# Reading a binder interface: a small helical protein against a CHRD domain

The target is a CHRD domain-containing protein from a Pseudomonas species, and the binder is an 82-residue helical minibinder. The site poses a mixed chemical problem. Part of it is greasy: a helix rich in leucine, and loops and strand edges rich in proline. Part of it is polar: histidines, a tyrosine and an asparagine, with a glutamate close by. A binder has to offer nonpolar side chains to the first part and suitable polar ones to the second, all from one small fold.

Structures and outcomes here are computed, not measured in the laboratory.

Target sequence: MPMKLTLVRSSLTIAALAALSLTGPVAAQETPADNATHGSHAGKEAMAPQPLGGIKLSAALTGPVETPKGDPDGTGQFAARLNPGHSQLCYTLTSAMIAAPTAAHIHVGKAGEAGPPVLPLQAQTTSETCVAIAKELADKILAEPAGYYVNVHNAEFPGGAIRAQLKKG

Starting binder sequence: GEEEFAERLYAFMLMMLDSEDLAEKALEEHYEENSPEEAQNLDIVKEFLLRFMRRQYGPEENIEMVLKEQFEAFEREVRRAQ

The predicted pose of the binder on its target:
């Protein structure tokens, strides 16, 4: 029995829940989204000089569709305008009935599948927030929105509390 | 301690990989490749995750950028807990 393998696996099945809830809130304070401009400065003129238009995307997030399953009570809403020509995504992301969000991303992955994150988002917004996005990624998302999902992580659900596939509209 | 670090690292891997199976595999491989002391070295962890994710998903710039950004936050969290 190699101690490293057995200890890690056994500890994670029993103690993971407790440790996960204790570490999440601190990380949110130091995330690039908080540090960059978004968290404590909500309501600033983040949208002033922003280009108008773009192709609308939306998602209605829930927990049961997450893998591993997220928060059974959690809900969220993502609404965005994606403009490949300006390399820009402007969006709102809100949630309810989940523990304090610590991170959010757009991931590549079809419904029921998990995949890596490809774009960091501000985990919770109070107004429309804009981020840079590579034109090639924006084009891929618009070509097949359902192959990408938005999710929100928190300390209780580090794999994601709520998730939804993107759709146009 | 070492157990607390492994729990934080697992949660981080789960956030990045979004799969319990992959997060467990990554954690196992990381601890198999390294001594207990090396396994807690943040530079070694970052290099391991970059290799693991490149092997799993290919050398994708967007994925690597998100990993680097999120890893900076993880580093701060670990240092504050120490």
């Amino acid at each position: 029995m190699p101690m490293k393998l057995t200890l890690v696996r056994s500890s994670l099945t029993i103690a993971a829940l407790a440790a996960l809830s204790l570490t999440g809130p601190v990380a949110a304070q130091e995330t690039p989204a908080d540090n960059a401009t978004h968290g404590s400065h909500a309501g600033k003129e983040a949208m002033a000089p922003q280009p108008l238009g773009g192709i609308k995307l939306s998602a209605a997030l829930t927990g049961p569709v997450e893998t591993p399953k997220g928060d059974p009570d959690g809900t969220g809403q993502f609404a965005a305008r994606l403009n490949p020509g300006h390399s820009q995504l402007c969006y709102t992301l809100t949630s309810a009935m989940i523990a304090a969000p610590t991170a959010a991303h757009i991931h590549v992955g079809k419904a029921g599948e998990a995949g890596p994150p490809v774009l960091p988002l501000q985990a919770q917004t109070t107004s429309e927030t804009c981020v840079a996005i590579a034109k090639e990624l924006a084009d891929k998302i618009l070509a097949e929105p359902a192959g990408y999902y938005v999710n929100v992580h928190n300390a209780e659900f580090p794999g994601g509390a709520i998730r939804a596939q993107l759709k146009k509209g | 301690g070492e157990e607390e670090f492994a729990e934080r690292l697992y949660a981080f891997m789960l956030m990045m990989l979004d799969s319990e199976d992959l997060a467990e595999k990554a954690l196992e491989e990381h601890y198999e490749e390294n001594s207990p002391e090396e396994a807690q070295n943040l530079d070694i962890v970052k290099e391991f995750l970059l290799r693991f994710m490149r092997r799993q998903y290919g050398p994708e710039e967007n994925i690597e950028m998100v990993l680097k950004e999120q890893f900076e936050a993880f580093e701060r969290e670990v240092r504050r807990a120490q």

In the starting model, binder helix 1 brings L14 to target P158 and G159, and M15 to target H105 and H153. D18, in the loop after helix 1, hydrogen-bonds to target Y149 and lies against H107, but has the like charge of target E66 nearby. Helix 5 sets N62, I63 and V66 along target residues P116 to L119. Each variant below is compared with the template, meaning the best design so far.

1. Would the L14F, M15S, D18E variant be preferred over the template for engaging the target? No, the template is predicted to bind better, and it stays. L14 and M15 sit in helix 1, D18 in the loop after it. F14 keeps P158 and G159 and adds target P68. E18 hydrogen-bonds to H107, Y149, N151 and H153, more partners than D18 had. S15, however, makes only slight contact where M15 lay against H105 and H153. The loss may come from serine being too small and polar to replace methionine, but the whole pose shifts, so no single replacement can be blamed.

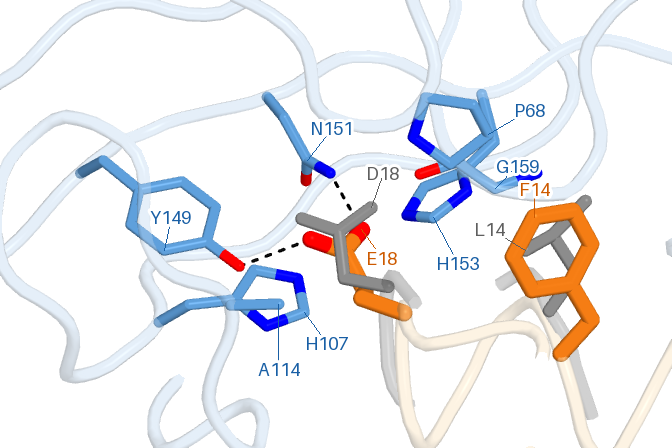
Close-up of D18E and L14F, with the old side chains gray, the new ones orange and target residues P68, H107, A114, Y149, N151, H153 and G159 blue. Only one of the repeated predictions is pictured each time, with dashes for its possible hydrogen bonds; the discussion ignores those that don't recur across predictions.

2. Compared with the template, does the version with E28D (helix 2), L50K (helix 4) and A73P (helix 5) improve modelled binding? Yes, predicted binding improves, and this variant becomes the template. D28 now rests against target L5, where E28 had no lasting contact. K50 and P73 touch nothing on the target, as L50 and A73 did before them. Elsewhere, D18 gains a hydrogen bond to target N151. These changes are modest, and the contacts don't show which replacement matters.

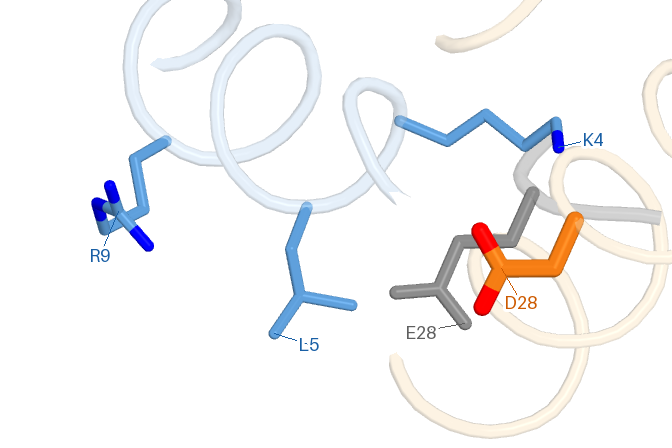
Close-up of E28D, with target residues K4, L5 and R9.

3. Does the variant with E7Y (helix 1), D18E (loop) and E77R (helix 5) show enhanced predicted affinity over the template? No, it is comparable, and the template stays. E7 lies against target S11 and I14, while Y7 moves to L17. E18 keeps Y149 and N151 as hydrogen-bond partners and adds H153, with E66 still close by. R77 reaches L22, where E77 only grazed A18 and A19. The pose shifts again. Glutamate carries the same charge as aspartate, which may be why position 18 seems to accept it in this company.

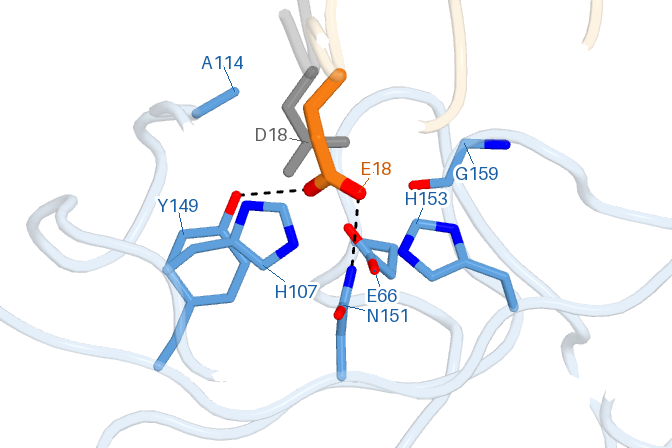
Close-up of D18E, with target residues E66, H107, A114, Y149, N151, H153 and G159.

4. Is the set M16Q (helix 1), I63F and E77M (both helix 5) a neutral change as far as predicted binding goes? No, it's strongly detrimental, and the template stays. In the template, M16 covers target P117, I63 covers P116, and E77 sits at the fringe near A18 and A19. The model finds no reliable placement for the variant, so its new contacts can't be read. Phenylalanine is bulkier than isoleucine and may crowd P116, though three replacements arrive together and the cause stays open.

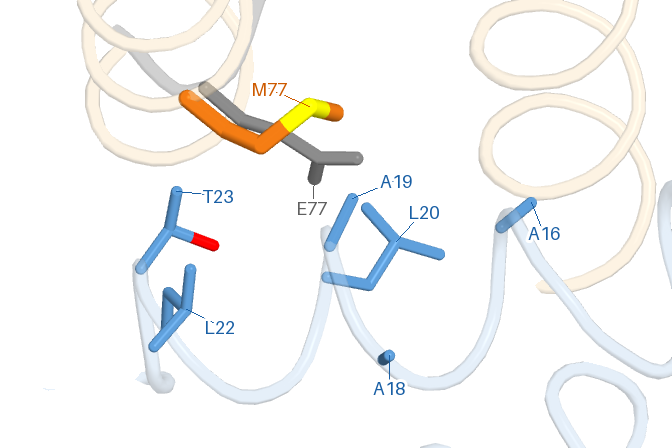
Close-up of E77M, with target residues A16, A18, A19, L20, L22 and T23.

5. Real talk, is L14Y (helix 1) with Y31F (helix 2) and F74Y (helix 5) bad news for predicted binding? Yes, it suffers badly, and the template stays. Y14 still meets P158 and G159, F31 still meets target K4 as Y31 did, and position 74 faces no target residue either way. The losses lie elsewhere: A11 leaves P158, E20 leaves P68, and D18 drops its hydrogen bond to N151. Tyrosine is larger than leucine and may push neighbors away, but the local contacts alone don't explain so large a drop.

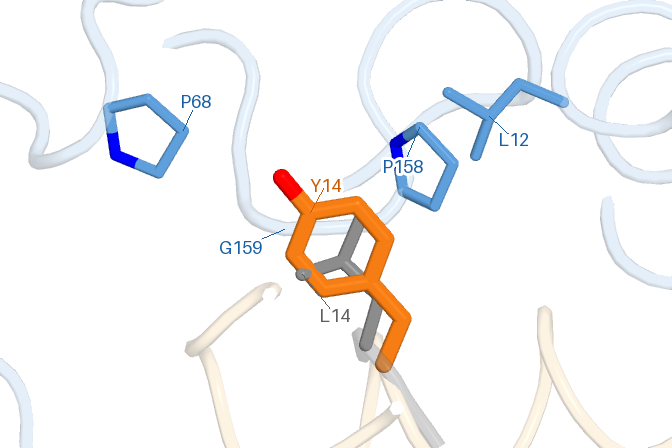
Close-up of L14Y, with target residues L12, P68, P158 and G159.

6. Does combining M13R (helix 1) with N62S and I63Q (both helix 5) improve predicted binding, or is it a liability? It's a severe liability, and the template stays. M13 has no lasting target contact, while N62 lies on target V118 and I63 on P116. The variant yields no dependable pose, so what S62 and Q63 do is unknown. A plausible inference is that glutamine, being polar, is a poor substitute for isoleucine against a proline.

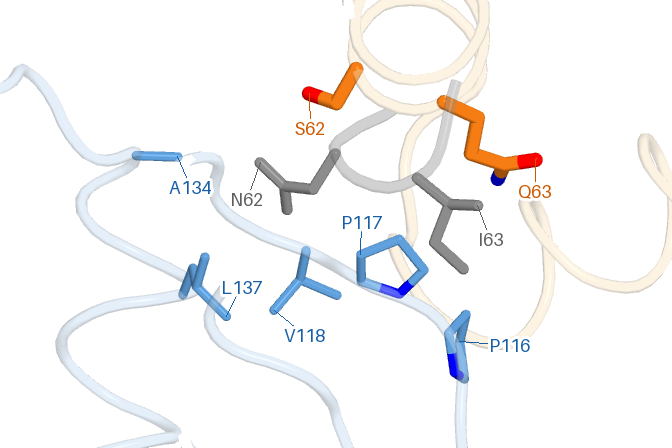
Close-up of N62S and I63Q, with the variant laid onto the earlier design's pose and target residues P116, P117, V118, A134 and L137.

7. Would the variant with Q40M (helix 3), E69V and Q70D (both helix 5) be preferred over the template? Yes, it is predicted to bind better, and it becomes the template. V69 settles on target P120, which E69 only grazed. D70 keeps Q70's contact with target H105 and adds a hydrogen bond to it. M40 stays away from the target. D18 gains A114 but loses its hydrogen bond to N151, and M16 loosens from P117. Swapping a charge for a nonpolar side chain beside proline, and placing an acid beside histidine, both make chemical sense, but the replacements aren't tested apart.

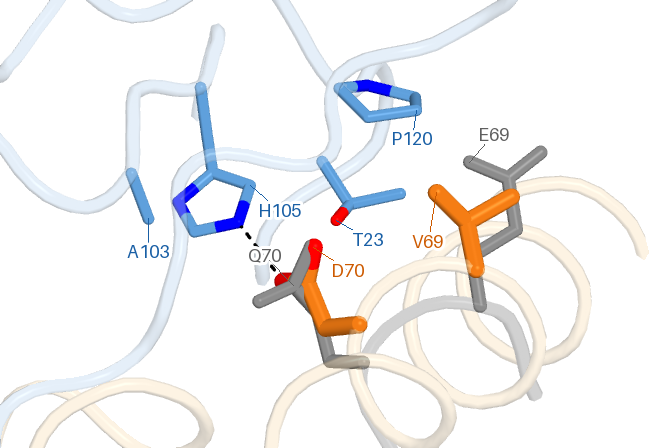
Close-up of Q70D and E69V, with target residues T23, A103, H105 and P120.

8. Compared with the template, has the version with L14P (helix 1), N62F and R80S (both helix 5) improved predicted binding? No, predicted binding declines sharply, and the template stays. L14 lies on P158 and G159, N62 on V118, and R80 has no lasting partner. No trustworthy pose emerges for the variant. Proline is a well-known helix breaker, so L14P may disturb helix 1 itself, although N62F could also contribute.

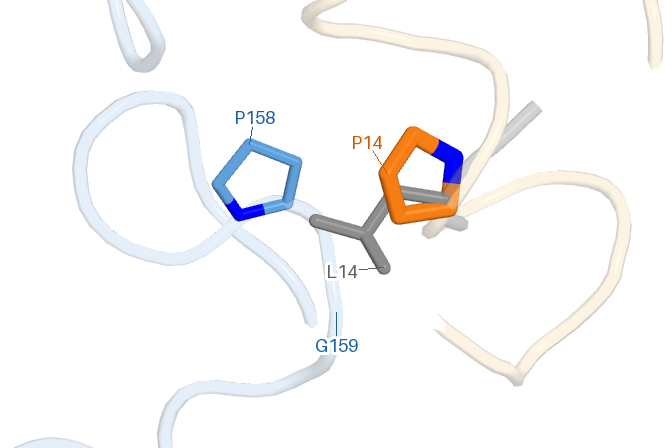
Close-up of L14P, with the variant laid onto the earlier design's pose and target residues P158 and G159.

9. Does the variant with E24W (helix 2), N62M and V69M (both helix 5) show enhanced predicted affinity? No, it is greatly diminished, and the template stays. W24 gains contact with target R9 and L12, where E24 had none that lasted. M69 holds on to P120. But M62 only brushes V118, and D18 loses A114, M65 loses P120 and D70 loses H105. The new tryptophan contacts evidently don't make up for this in the model. Bulky side chains may be forcing helix 5 to adjust, but that is only a guess.

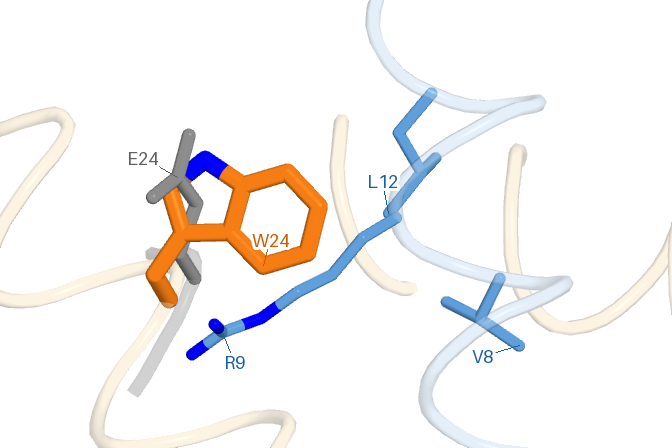
Close-up of E24W, with target residues V8, R9 and L12.

10. Is the set Y10I, M15V (both helix 1) and V66M (helix 5) neutral as far as predicted binding goes? No, it's heavily detrimental, and the template stays. Y10 rests on target L12, M15 on H105 and H153, and V66 on the run from P117 to P120. All three positions change at once, and the model no longer places the binder with confidence. I10 is nonpolar but lacks tyrosine's aromatic ring, which may matter beside L12. The other two replacements are equally possible culprits.

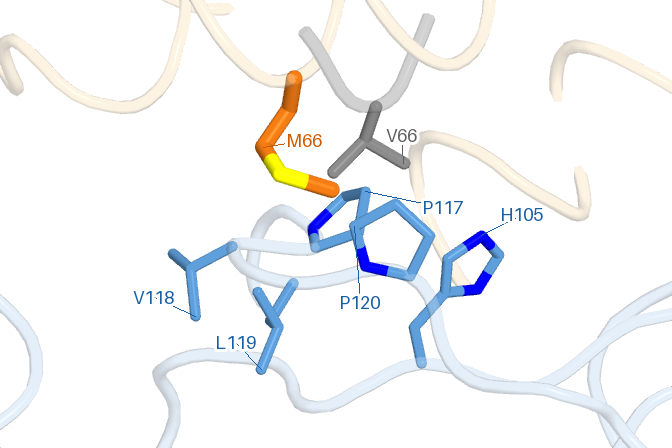
Close-up of V66M, with target residues H105, P117, V118, L119 and P120.

11. Real talk, is L14V with M16I (both helix 1) and V66L (helix 5) bad news for predicted binding? Yes, it suffers greatly, and the template stays. Every replacement here is nonpolar for nonpolar, so only size and shape change. L14 meets P158 and G159, V66 meets P117 to P120, and M16 now has only a light touch on P117. The variant has no pose worth reading. The inference is that these surfaces are sensitive to size as well as polarity.

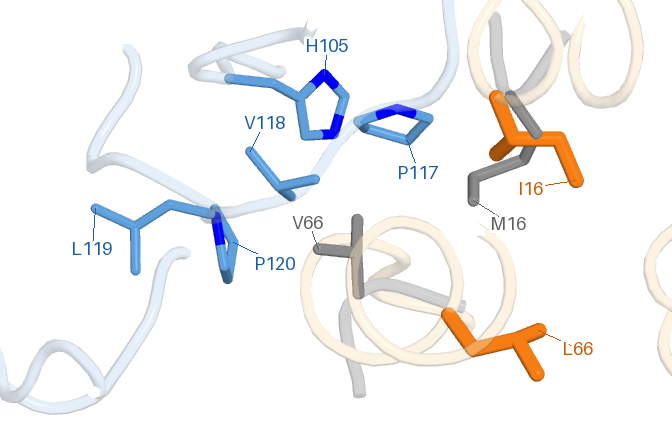
Close-up of V66L and M16I, with the variant laid onto the earlier design's pose and target residues H105, P117, V118, L119 and P120.

12. Does joining Y10D (helix 1) to I63S and R76F (both helix 5) improve predicted binding, or is it a liability? It's a serious liability, and the template stays. Y10 sits on target L12 and I63 on P116, while R76 has no lasting contact. Again the model can't settle the complex. D10 would set a charge against a leucine, and S63 is small and polar where a proline waits. Either could plausibly hurt, and the two can't be separated.

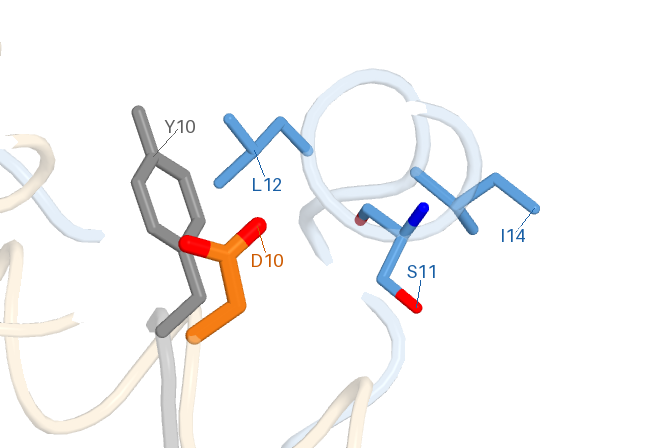
Close-up of Y10D, with the variant laid onto the earlier design's pose and target residues S11, L12 and I14.

13. Would the variant with E38R (helix 3), E60N (the loop before helix 5), K68E and E72R (both helix 5) be preferred over the template? Yes, it is predicted to bind better, and it becomes the template. None of the four positions has a lasting target contact before or after. The only shifts are at D18, which regains its hydrogen bond to N151 and leaves A114. Together the replacements make the binder less negative, which may help at a distance or within the fold, but the contacts don't explain the gain.

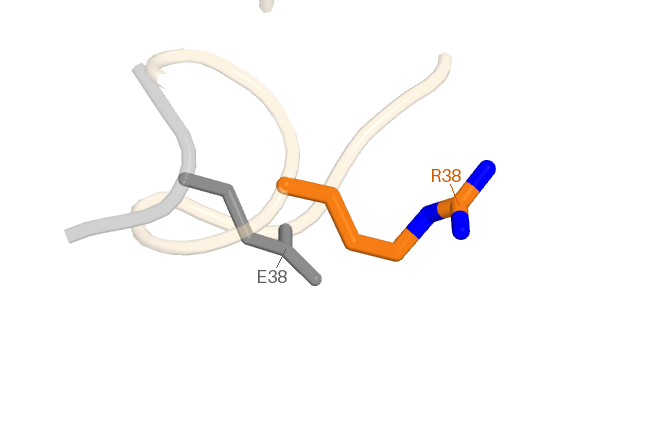
Close-up of E38R, where no target residue is close enough to be drawn.

14. Compared with the template, has the version with E20K, E24L (both helix 2) and R80E (helix 5) improved predicted binding? No, it is on a par, and the template stays. E20 touches target P68, and K20 doesn't. E24 now forms a salt bridge with target R9, which L24 gives up for a faint contact. R80 barely meets S21, and E80 not at all. Losing a salt bridge without a modelled penalty suggests that this one, perhaps exposed to water, adds little, unless another replacement offsets it.

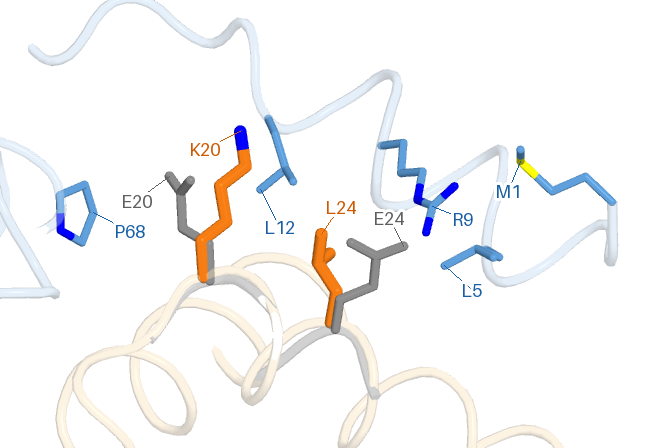
Close-up of E24L and E20K, with target residues M1, L5, R9, L12 and P68.

15. Does the variant with Y10E (helix 1), D18Y (loop), V69I and P73Y (both helix 5) show enhanced predicted affinity? No, it is drastically diminished, and the template stays. Y10 covers L12, V69 covers P120, P73 lightly touches T23, and D18 hydrogen-bonds to Y149 and N151. The variant has no settled pose. D18Y removes the like charge near E66, but also the acid that serves the polar pocket, and E10 brings a charge to L12. Any of these could weigh, and none is isolated.

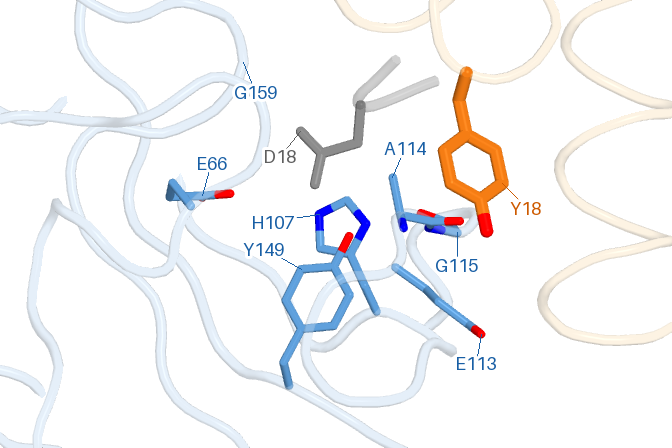
Close-up of D18Y, with the variant laid onto the earlier design's pose and target residues E66, H107, E113, A114, G115, Y149 and G159.

The template left standing is the overall best: the start plus E28D, L50K, A73P, Q40M, E69V, Q70D, E38R, E60N, K68E and E72R. It is predicted to bind far better than the starting design, with a confidently modelled interface.

Final binder sequence: GEEEFAERLYAFMLMMLDSEDLAEKALDEHYEENSPERAMNLDIVKEFLKRFMRRQYGPNENIEMVLEVDFRPFEREVRRAQ

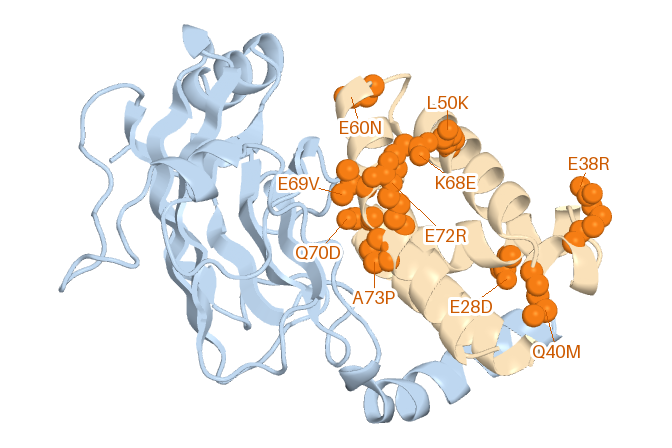
The whole final complex, with the target pale blue, the binder pale orange and the side chains that differ from the start shown as orange spheres.

What does this target want from a binder? The predictions favor a snug nonpolar face. On helix 1, Y10 covers target L12 and L14 covers P158 and G159. Replacements at 10 that lack the ring (I, D, E) and at 14 that change size or shape (F, Y, V, P) all sit in losing variants. M15, beside H105 and H153, also does best left alone. On helix 5, I63 and V66 meet the proline-rich stretch, N62 meets V118, and every replacement tried at these three positions belongs to a variant that falls far behind. V69 suits P120, and neither M nor I appears there in a winner.

The polar pocket favors an acid. At 18, aspartate stays, glutamate appears in one losing variant and one comparable one, and tyrosine only in a losing one. At 70, aspartate pairs well with H105 in the model. Helix 2 looks more forgiving: E20 and E24 can change to K and L together without a predicted cost, though E24W is in a losing set.

So the predictions advise against charged or polar groups facing the prolines and L12, against added bulk in the tight nonpolar contacts, and against proline within helix 1. They also suggest looking beyond the interface, since replacements far from the target accompany a gain. Most of these lessons rest on replacements made together, so each is a lead to test one position at a time.